The target is a DsrE family protein from Nitrospirota. Its site combines a helix with neighbouring strands and loops, and the binder is an antibody Fv.

Target sequence: MTIGLLVTRDTFKAELIGLTKSASAKGHDVIFFMMDDGIRHSQDPEIVALKDLKGVTMSLCDHSAKLRGVTETMIPKGVTAGSQYQNAVLNQDSDRVIFI

Starting design: VH: QVQLVQSGAEVKKPGASVKVSCKASGYTFTDHNLNWVRQATGQGLEWMGWMKPRSGEAGYAQKFQGRVTMTRNTSISTAYMELSSLRSEDTAVYYCARPKFGGKNLGSNAMDVWGQGTTVTVSS VL: QSVLTQPPSVSAAPGQKVTISCSGSSSNIGKFGVYWYQQLPGTAPKLLIYSNDERPSGIPDRFSGSKSGTSATLGITGLQTGDEADYYCGTRDYSETLTTVFGGGTKLTVL

Predicted starting complex, target first:
């Protein structure tokens, strides 16, 4: 199953980690997409490490990053910078979408 | 083993409709999107759209908008593509295909499981 | 008129190397991963490469993929007569809505 995590807030770190680890351990794919205030998680090494779990892909909204001072060089390696098209991809590819 | 098995060949007249079925086995049908792709004889691949078996939501390529409907019956793990107002240029092999589980490149839509294809011939 | 441009045909002798190009734009190859299909006569497409350069299980390493800017390349070394097929690149496009697009296909002849 493919689960879309639409990460819009800079809170709920423990829940994000727990949900992503559980989904990956159960053999689900996770599309982890950060936008709005969720961009701040892209600077947290513990969150960014989730990209290395089996079946997890991690991306962020480029526009949201620019508005919050996250420059291109600050985007971690292995995290894709996108835009509104990444939201379209998440909605099209996910069996379930969870807003956090 | 993961498998998509399609309905048999169809011969139709212009103006008719065709409904092609695609039965999934070897995986949980509602866990994966399905796409429909067609190929006219000696021609390339043409993407028609996608459908989510869990919700029934579908999206269509602009060329087919208004003529195509993609549906499913989850109780029998079967997807359907119906194309109406058929023309001779709709003569093609129609495929259902399942996108691969997420890759490193978000949203590539690479399809790793294909049905055997259904030949639809539209002739007067 | 395919969105992605491929040469219509390529040829080479058995044991040789061939490359097949796929040219797109910033709205497709520039944004999304590229995949390649092999289509033997009378059969459904078979996935050879995904995510630009990844091989599915069972695909030998003489098949390779790469991407640079808005172009992608399929490489085939050690050509065999069984490689004679049509080859298609594919990816997504986001110019108006999110769609899937293919190249026009390349017929490989092994002489």
């Amino acid at each position: 199953m493919t689960i879309g995590l639409l990460v819009t807030r800079d809170t709920f770190k423990a829940e994000l980690i727990g949900l992503t680890k559980s989904a990956s351990a159960k053999g689900h794919d996770v599309i982890f997409f950060m936008m709005d205030d969720g961009i701040r998680h892209s600077q947290d090494p513990e969150i960014v490490a989730l990209k290395d779990l089996k079946g997890v892909t991690m991306s962020l909204c480029d526009h949201s990053a620019k508005l919050r001072g996250v420059t291109e060089t600050m985007i971690p390696k292995g995290v894709t910078a996108g835009s509104q098209y990444q939201n379209a991809v998440l909605n099209q590819d996910s069996d379930r979408v969870i807003f956090i | 083993q993961v498998q998509l098995v399609q309905s048999g060949a169809e011969v139709k007249k212009p103006g008719a409709s065709v409904k092609v079925s695609c039965k999934a086995s070897g995986y949980t049908f509602t866990d994966h999107n399905l796409n429909w792709v067609r190929q006219a004889t000696g021609q390339g691949l043409e993407w028609m759209g996608w459908m989510k078996p869990r919700s029934g939501e579908a999206g269509y390529a602009q060329k087919f908008q208004g003529r195509v409907t993609m549906t499913r019956n989850t109780s029998i793990s079967t997807a359907y593509m119906e194309l109406s107002s058929l023309r001779s240029e709709d003569t093609a092999v129609y495929y259902c295909a399942r996108p691969k589980f997420g890759g490193k490149n978000l949203g590539s839509n690479a399809m790793d499981v294909w049905g055997q294809g259904t030949t639809v011939t539209v002739s007067s | 008129q395919s969105v992605l441009t491929q040469p219509p045909s390529v040829s080479a002798a058995p044991g040789q190397k061939v490359t097949i190009s796929c040219s797109g734009s910033s709205s497709n190859i520039g944004k999304f991963g590229v995949y390649w299909y092999q289509q033997l006569p009378g059969t459904a497409p078979k996935l050879l490469i995904y995510s630009n350069d990844e091989r599915p299980s069972g695909i030998p390493d003489r098949f390779s993929g790469s991407k640079s800017g808005t172009s992608a390349t399929l490489g085939i070394t050690g050509l065999q007569t069984g490689d004679e097929a049509d080859y298609y690149c594919g990816t997504r496009d986001y110019s108006e809505t999110l769609t899937t697009v293919f190249g026009g296909g390349t017929k490989l002849t092994v002489l």

All structures and outcomes here come from computational prediction, and none from an experiment. Numbering is sequential along each chain. Binder residues are marked VH or VL, and unmarked residues belong to the target. Each variant is made from, and compared with, the best design so far, called the template.

## Variant 1

Q: In CDR-L3, VL Y94 rests against Y85, and VL L98 against A88, V89 and Q92 on the target helix. What do VL Y94R and VL L98I do?

A: The pair is predicted to be strongly deleterious. No reliable pose emerges, so the new contacts are unknown. Either the added charge or the altered branching may disturb the fit to the helix.

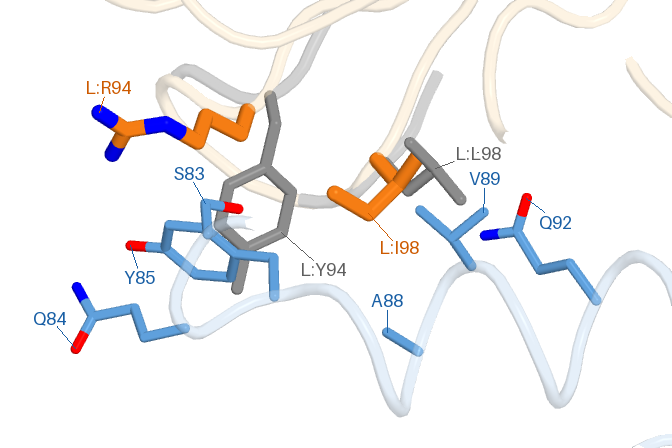
VL Y94R and VL L98I near Y85, A88, V89 and Q92, with old side chains gray, new ones orange and target residues blue. Only one of the repeated predictions is pictured each time, with dashes for its possible hydrogen bonds; only those that persist from model to model count as bonds in the text.

## Variant 2

Q: VH G103 in CDR-H3 grazes T57, while VL L98 sits on the helix. How do VH G103H and VL L98Y fare?

A: They are predicted to be strongly deleterious, and the binder cannot be placed with confidence. Both side chains grow, so crowding is plausible at either position.

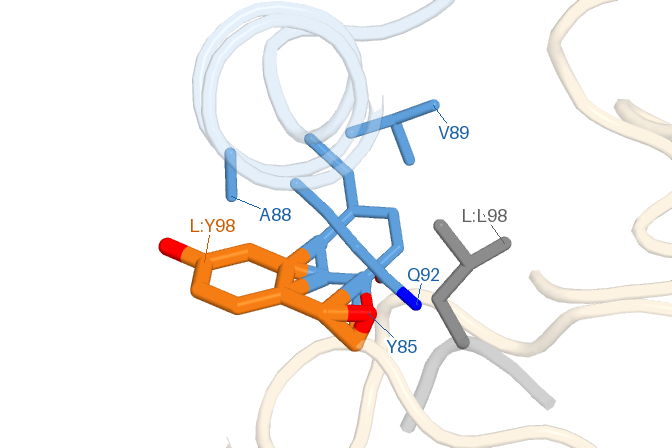
VL L98Y beside Y85, A88, V89 and Q92.

## Variant 3

Q: VH R54 in CDR-H2 brushes M1, D95 and R96, and VH A110 in CDR-H3 makes no lasting contact. What follows from VH R54N and VH A110P?

A: This variant is predicted to be beneficial and becomes the template. VH N54 packs against R96, which also gains a salt bridge with VH D31 and a hydrogen bond with the VH T30 backbone. Removing a positive charge near R96 may ease repulsion. VH P110 stays off the target but could help by shaping its loop.

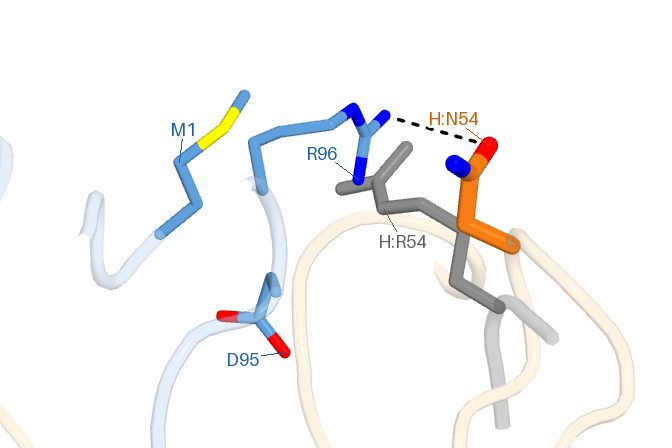
VH R54N with M1, D95 and R96.

## Variant 4

Q: In CDR-H3, VH P99 has no stable contact, and VH G103 now skims D29 and G55. What about VH P99L with VH G103S?

A: The combination is predicted to be beneficial and is carried forward. VH L99 makes no stable contact either, and VH S103 only grazes T57. Elsewhere, VH K52 gains contacts with Q92 and D93, while the recent salt bridge and hydrogen bond to R96 disappear. The mutated residues' own contacts do not explain the gain.

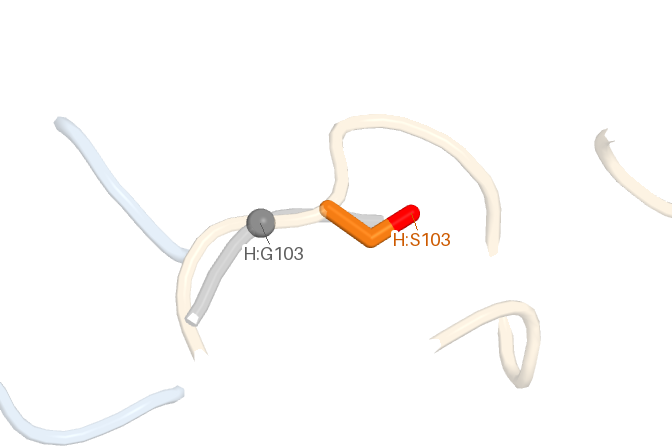
VH G103S, with no target residue near enough to draw.

## Variant 5

Q: Also in CDR-H3, VH F101 lies against M1 and D29, and VH L106 spans I31, T57, Q86 and V89. What happens with VH F101T and VH L106P?

A: The change is predicted to be strongly deleterious. VH T101 only brushes M1, T2 and D29, and VH P106 retains just T57. Both replacements offer less nonpolar surface, which probably loosens the packing.

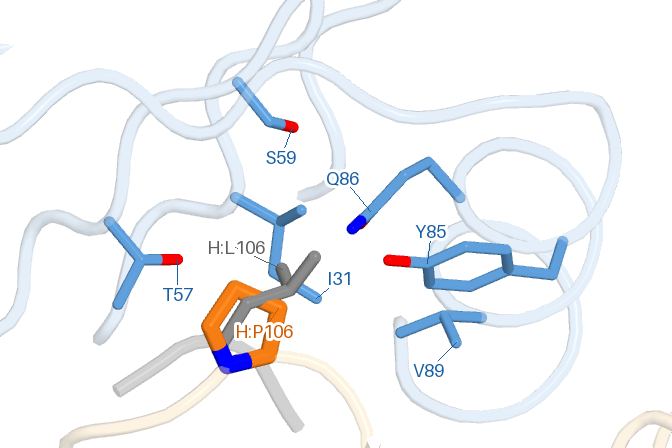
VH L106P among I31, T57, Q86 and V89.

## Variant 6

Q: VH K104 lightly touches T57, VL Y94 contacts Y85 and A88, and VL L98 covers A88, V89 and Q92. How do VH K104Q, VL Y94W and VL L98H perform?

A: Together they are predicted to be strongly deleterious, with no dependable pose. Bulkier or more polar CDR-L3 side chains may suit the helix poorly, though no single mutation can be blamed.

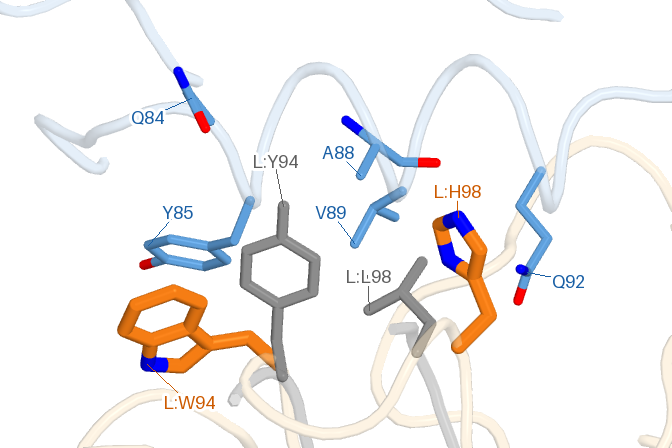
VL Y94W and VL L98H laid onto the template's pose, near Y85, A88, V89 and Q92.

## Variant 7

Q: VH A58 in CDR-H2 has no regular contact, whereas VH L106 reaches both strands and helix. What do VH A58T and VH L106P bring?

A: This pairing is predicted to be strongly deleterious. VH T58 stays off the target, and VH P106 again keeps only T57. Proline may cost the hydrophobic contact with I31 by restricting the loop's backbone.

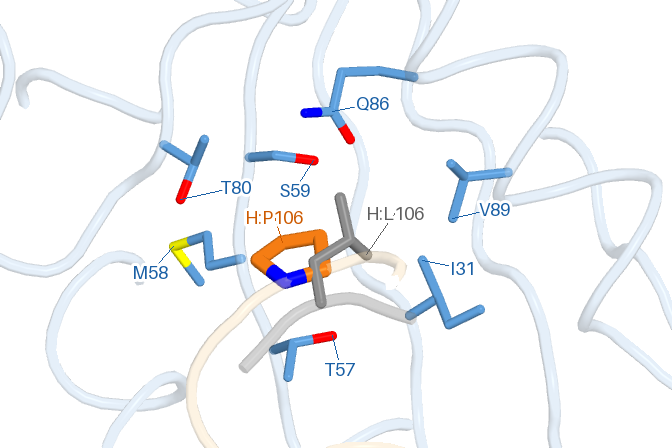
VH L106P shown with I31, T57, Q86 and V89.

## Variant 8

Q: VH F101 leans on M1 and D29, while VL E54 in CDR-L2 has no consistent contact. What is the effect of VH F101T and VL E54Q?

A: It is predicted to be strongly deleterious. The pose shifts, VH T101 merely skims T2, D29 and D95, and VH N109 loses its hydrogen bond to D29. Threonine seems too short to pack well here.

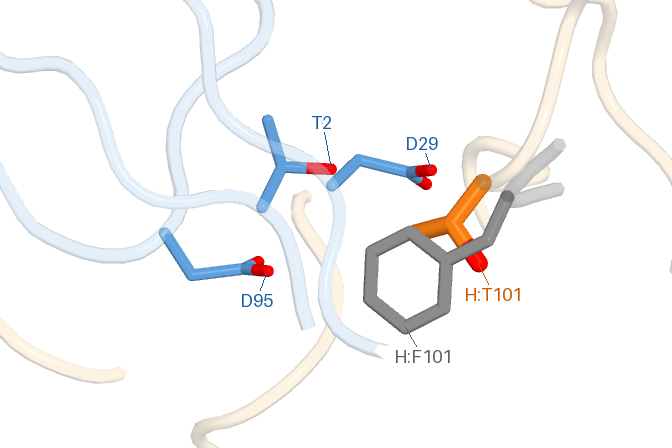
VH F101T near T2, D29 and D95, with the template laid onto the new pose.

## Variant 9

Q: What if VH L106P, at the leucine touching I31, T57, Q86 and V89, accompanies VL E54Q, outside the interface?

A: The result is predicted to be strongly deleterious. VH P106 contacts T57 alone. New hydrogen bonds form elsewhere, to N91 and Q92, but apparently cannot offset the losses.

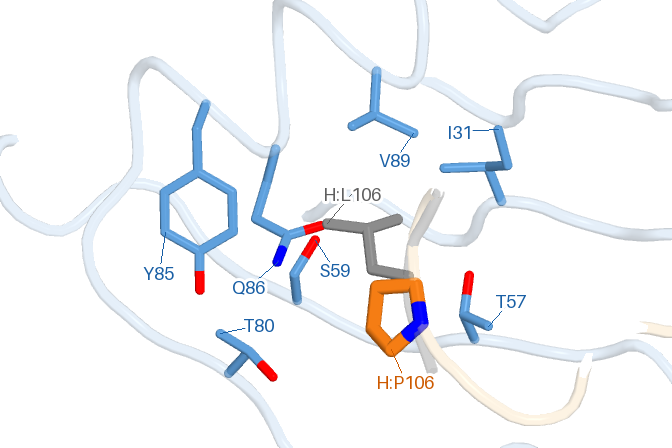
VH L106P facing I31, T57, Y85, Q86 and V89.

## Variant 10

Q: VH M111 in CDR-H3 makes no persistent contact, unlike VH F101 on M1 and D29. How does VH M111I combine with VH F101T?

A: These mutations are predicted to be strongly deleterious. VH I111 remains off the target, and VH T101 hardly reaches T2 and D29. Having fared badly with three different partners, the threonine is the likely cause, although it is never tested alone.

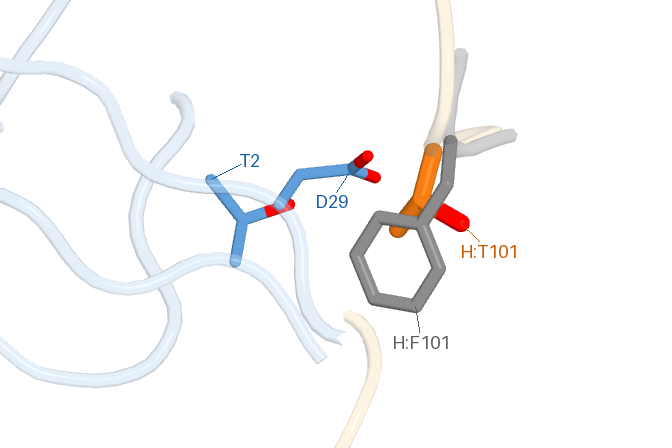
VH F101T beside T2 and D29, with the template laid onto the new pose.

## Variant 11

Q: VH D31 in CDR-H1 grazes M1 and D95, VH F101 contacts M1 and D29, and VL F32 in CDR-L1 rests on Y85 and V89. What comes of VH D31I, VH F101Y and VL F32L?

A: The trio is predicted to be strongly deleterious. Without a trustworthy pose, contacts cannot show whether the lost charge, the added hydroxyl or the missing aromatic ring matters most.

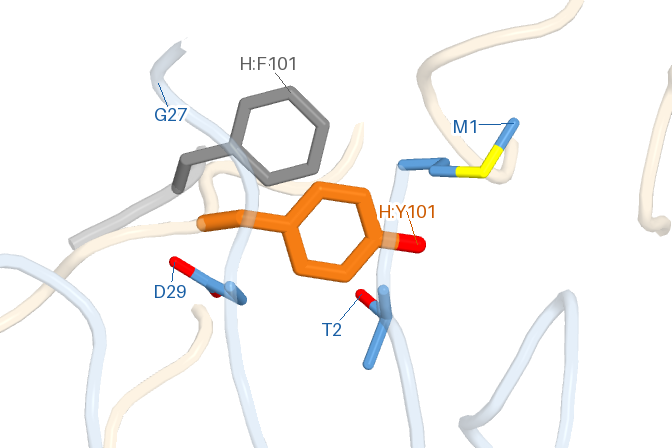
VH F101Y laid onto the template's pose, near M1, T2, G27 and D29.

## Variant 12

Q: In CDR-H3, VH G107 skims V89 and D93, and VH N109 hydrogen-bonds to D29. Where do VH G107R and VH N109Y lead?

A: The variant is predicted to be strongly deleterious. VH R107 finds no stable partner, VH Y109 trades the hydrogen bond for packing against D93, and VH L106 leaves Q86 and V89. The added bulk may distort the loop.

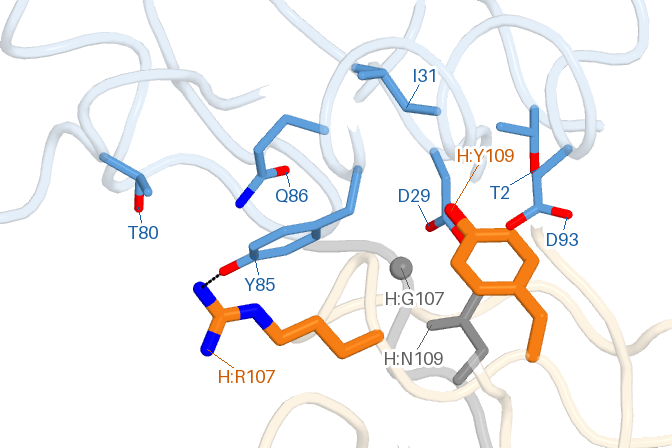
VH G107R and VH N109Y with D29, I31, Q86 and D93.

## Variant 13

Q: VH L106 touches I31, T57, Q86 and V89, and VH M111 has no steady partner on the target. What do VH L106P and VH M111I do together?

A: They are predicted to be strongly deleterious. VH P106 meets T57 and T80, while VH I111 adds no contact. Every variant with this proline loses its I31 packing, suggesting a shared cause.

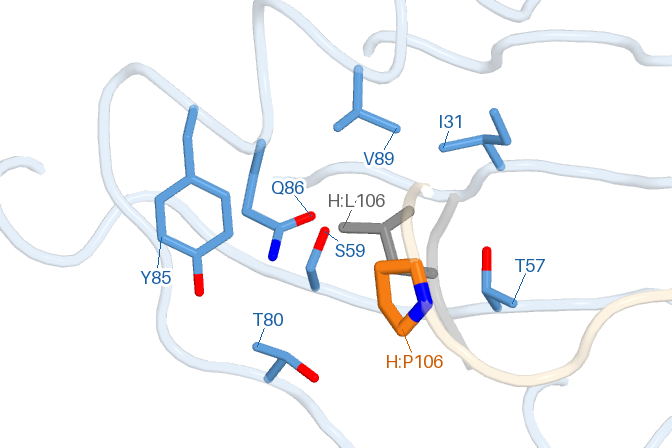
VH L106P near I31, T57, T80 and V89.

## Variant 14

Q: VH F101 sits on M1 and D29, VH L106 on I31, T57, Q86 and V89, and VL K31 in CDR-L1 on Y85. How do VH F101M, VH L106V and VL K31Q fare?

A: The set is predicted to be beneficial and gives the new template. In a shifted pose, VH M101 lies along D93, S94 and D95, VH V106 packs against I31 alone, and VL Q31 adds a hydrogen bond to its Y85 packing. Flexible methionine may reach a surface that threonine cannot, and valine keeps the hydrophobic contact that proline loses. The individual contributions cannot be separated.

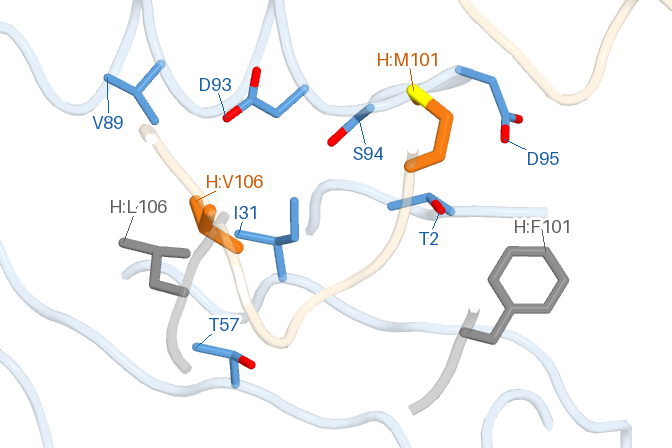
VH L106V and VH F101M with I31, T57, D93, S94 and D95.

## Variant 15

Q: VH T30 brushes D95, and VH L99 brushes Q92. VL L98 covers A88, V89 and Q92, and its backbone hydrogen-bonds to Q92. What follows from VH T30S, VH L99I and VL L98I?

A: Although conservative, the mutations are predicted to be strongly deleterious. The pose shifts, with VH S30 still brushing D95 and VH I99 off the target. VL I98 keeps the packing but loses the backbone hydrogen bond, and VH K52 and VH E57 lose hydrogen bonds to N91. Isoleucine branches closer to the backbone than leucine, which may upset the fit at either position.

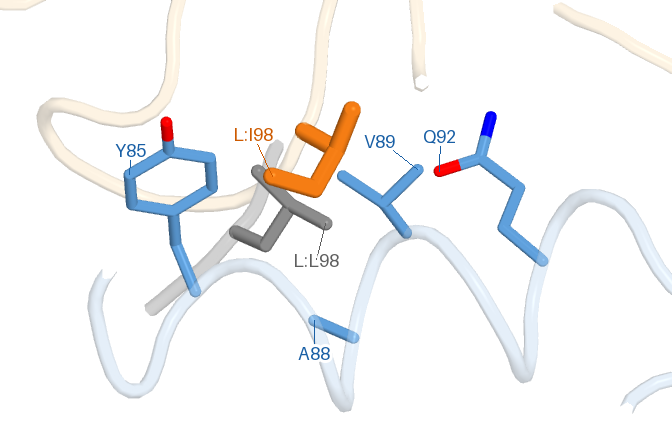
VL L98I beside Y85, A88, V89 and Q92.

## The resulting design

Variant 14 is the best overall and is predicted to be far better than the start. It carries VH R54N, VH P99L, VH F101M, VH G103S, VH L106V, VH A110P and VL K31Q.

Final sequence: VH: QVQLVQSGAEVKKPGASVKVSCKASGYTFTDHNLNWVRQATGQGLEWMGWMKPNSGEAGYAQKFQGRVTMTRNTSISTAYMELSSLRSEDTAVYYCARLKMGSKNVGSNPMDVWGQGTTVTVSS VL: QSVLTQPPSVSAAPGQKVTISCSGSSSNIGQFGVYWYQQLPGTAPKLLIYSNDERPSGIPDRFSGSKSGTSATLGITGLQTGDEADYYCGTRDYSETLTTVFGGGTKLTVL

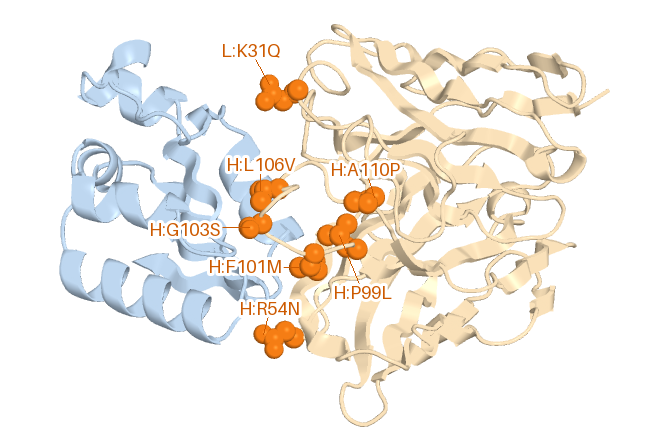
The whole final complex, with the target pale blue, the binder pale orange and side chains that differ from the start as orange spheres.

## What the target wants

On the helix, the predictions favor aromatic VL F32 and VL Y94 around Y85, a hydrogen-bonding VL Q31 beside them, and VL L98 against A88, V89 and Q92. Polar partners meet the stretch from N91 to S94: VH N33, VH K52 and VH E57 supply hydrogen bonds, and VL R92 forms a salt bridge with D93. VH W50 adds packing against Q92.

In CDR-H3, they favor a long hydrophobic side chain at VH 101, an aliphatic one at VH 106 that reaches I31, and small residues at VH 103 and VH 107, whose backbones hydrogen-bond to T57 and D93 respectively. In CDR-H2, a neutral VH 54 appears to suit the region around R96.

The predictions argue against threonine at VH 101, proline at VH 106, added bulk at VH 107 and VH 109, and replacing VL Y94 or VL L98. Because the mutations always come in groups, these preferences are inferences, firmest where an outcome recurs with different partners.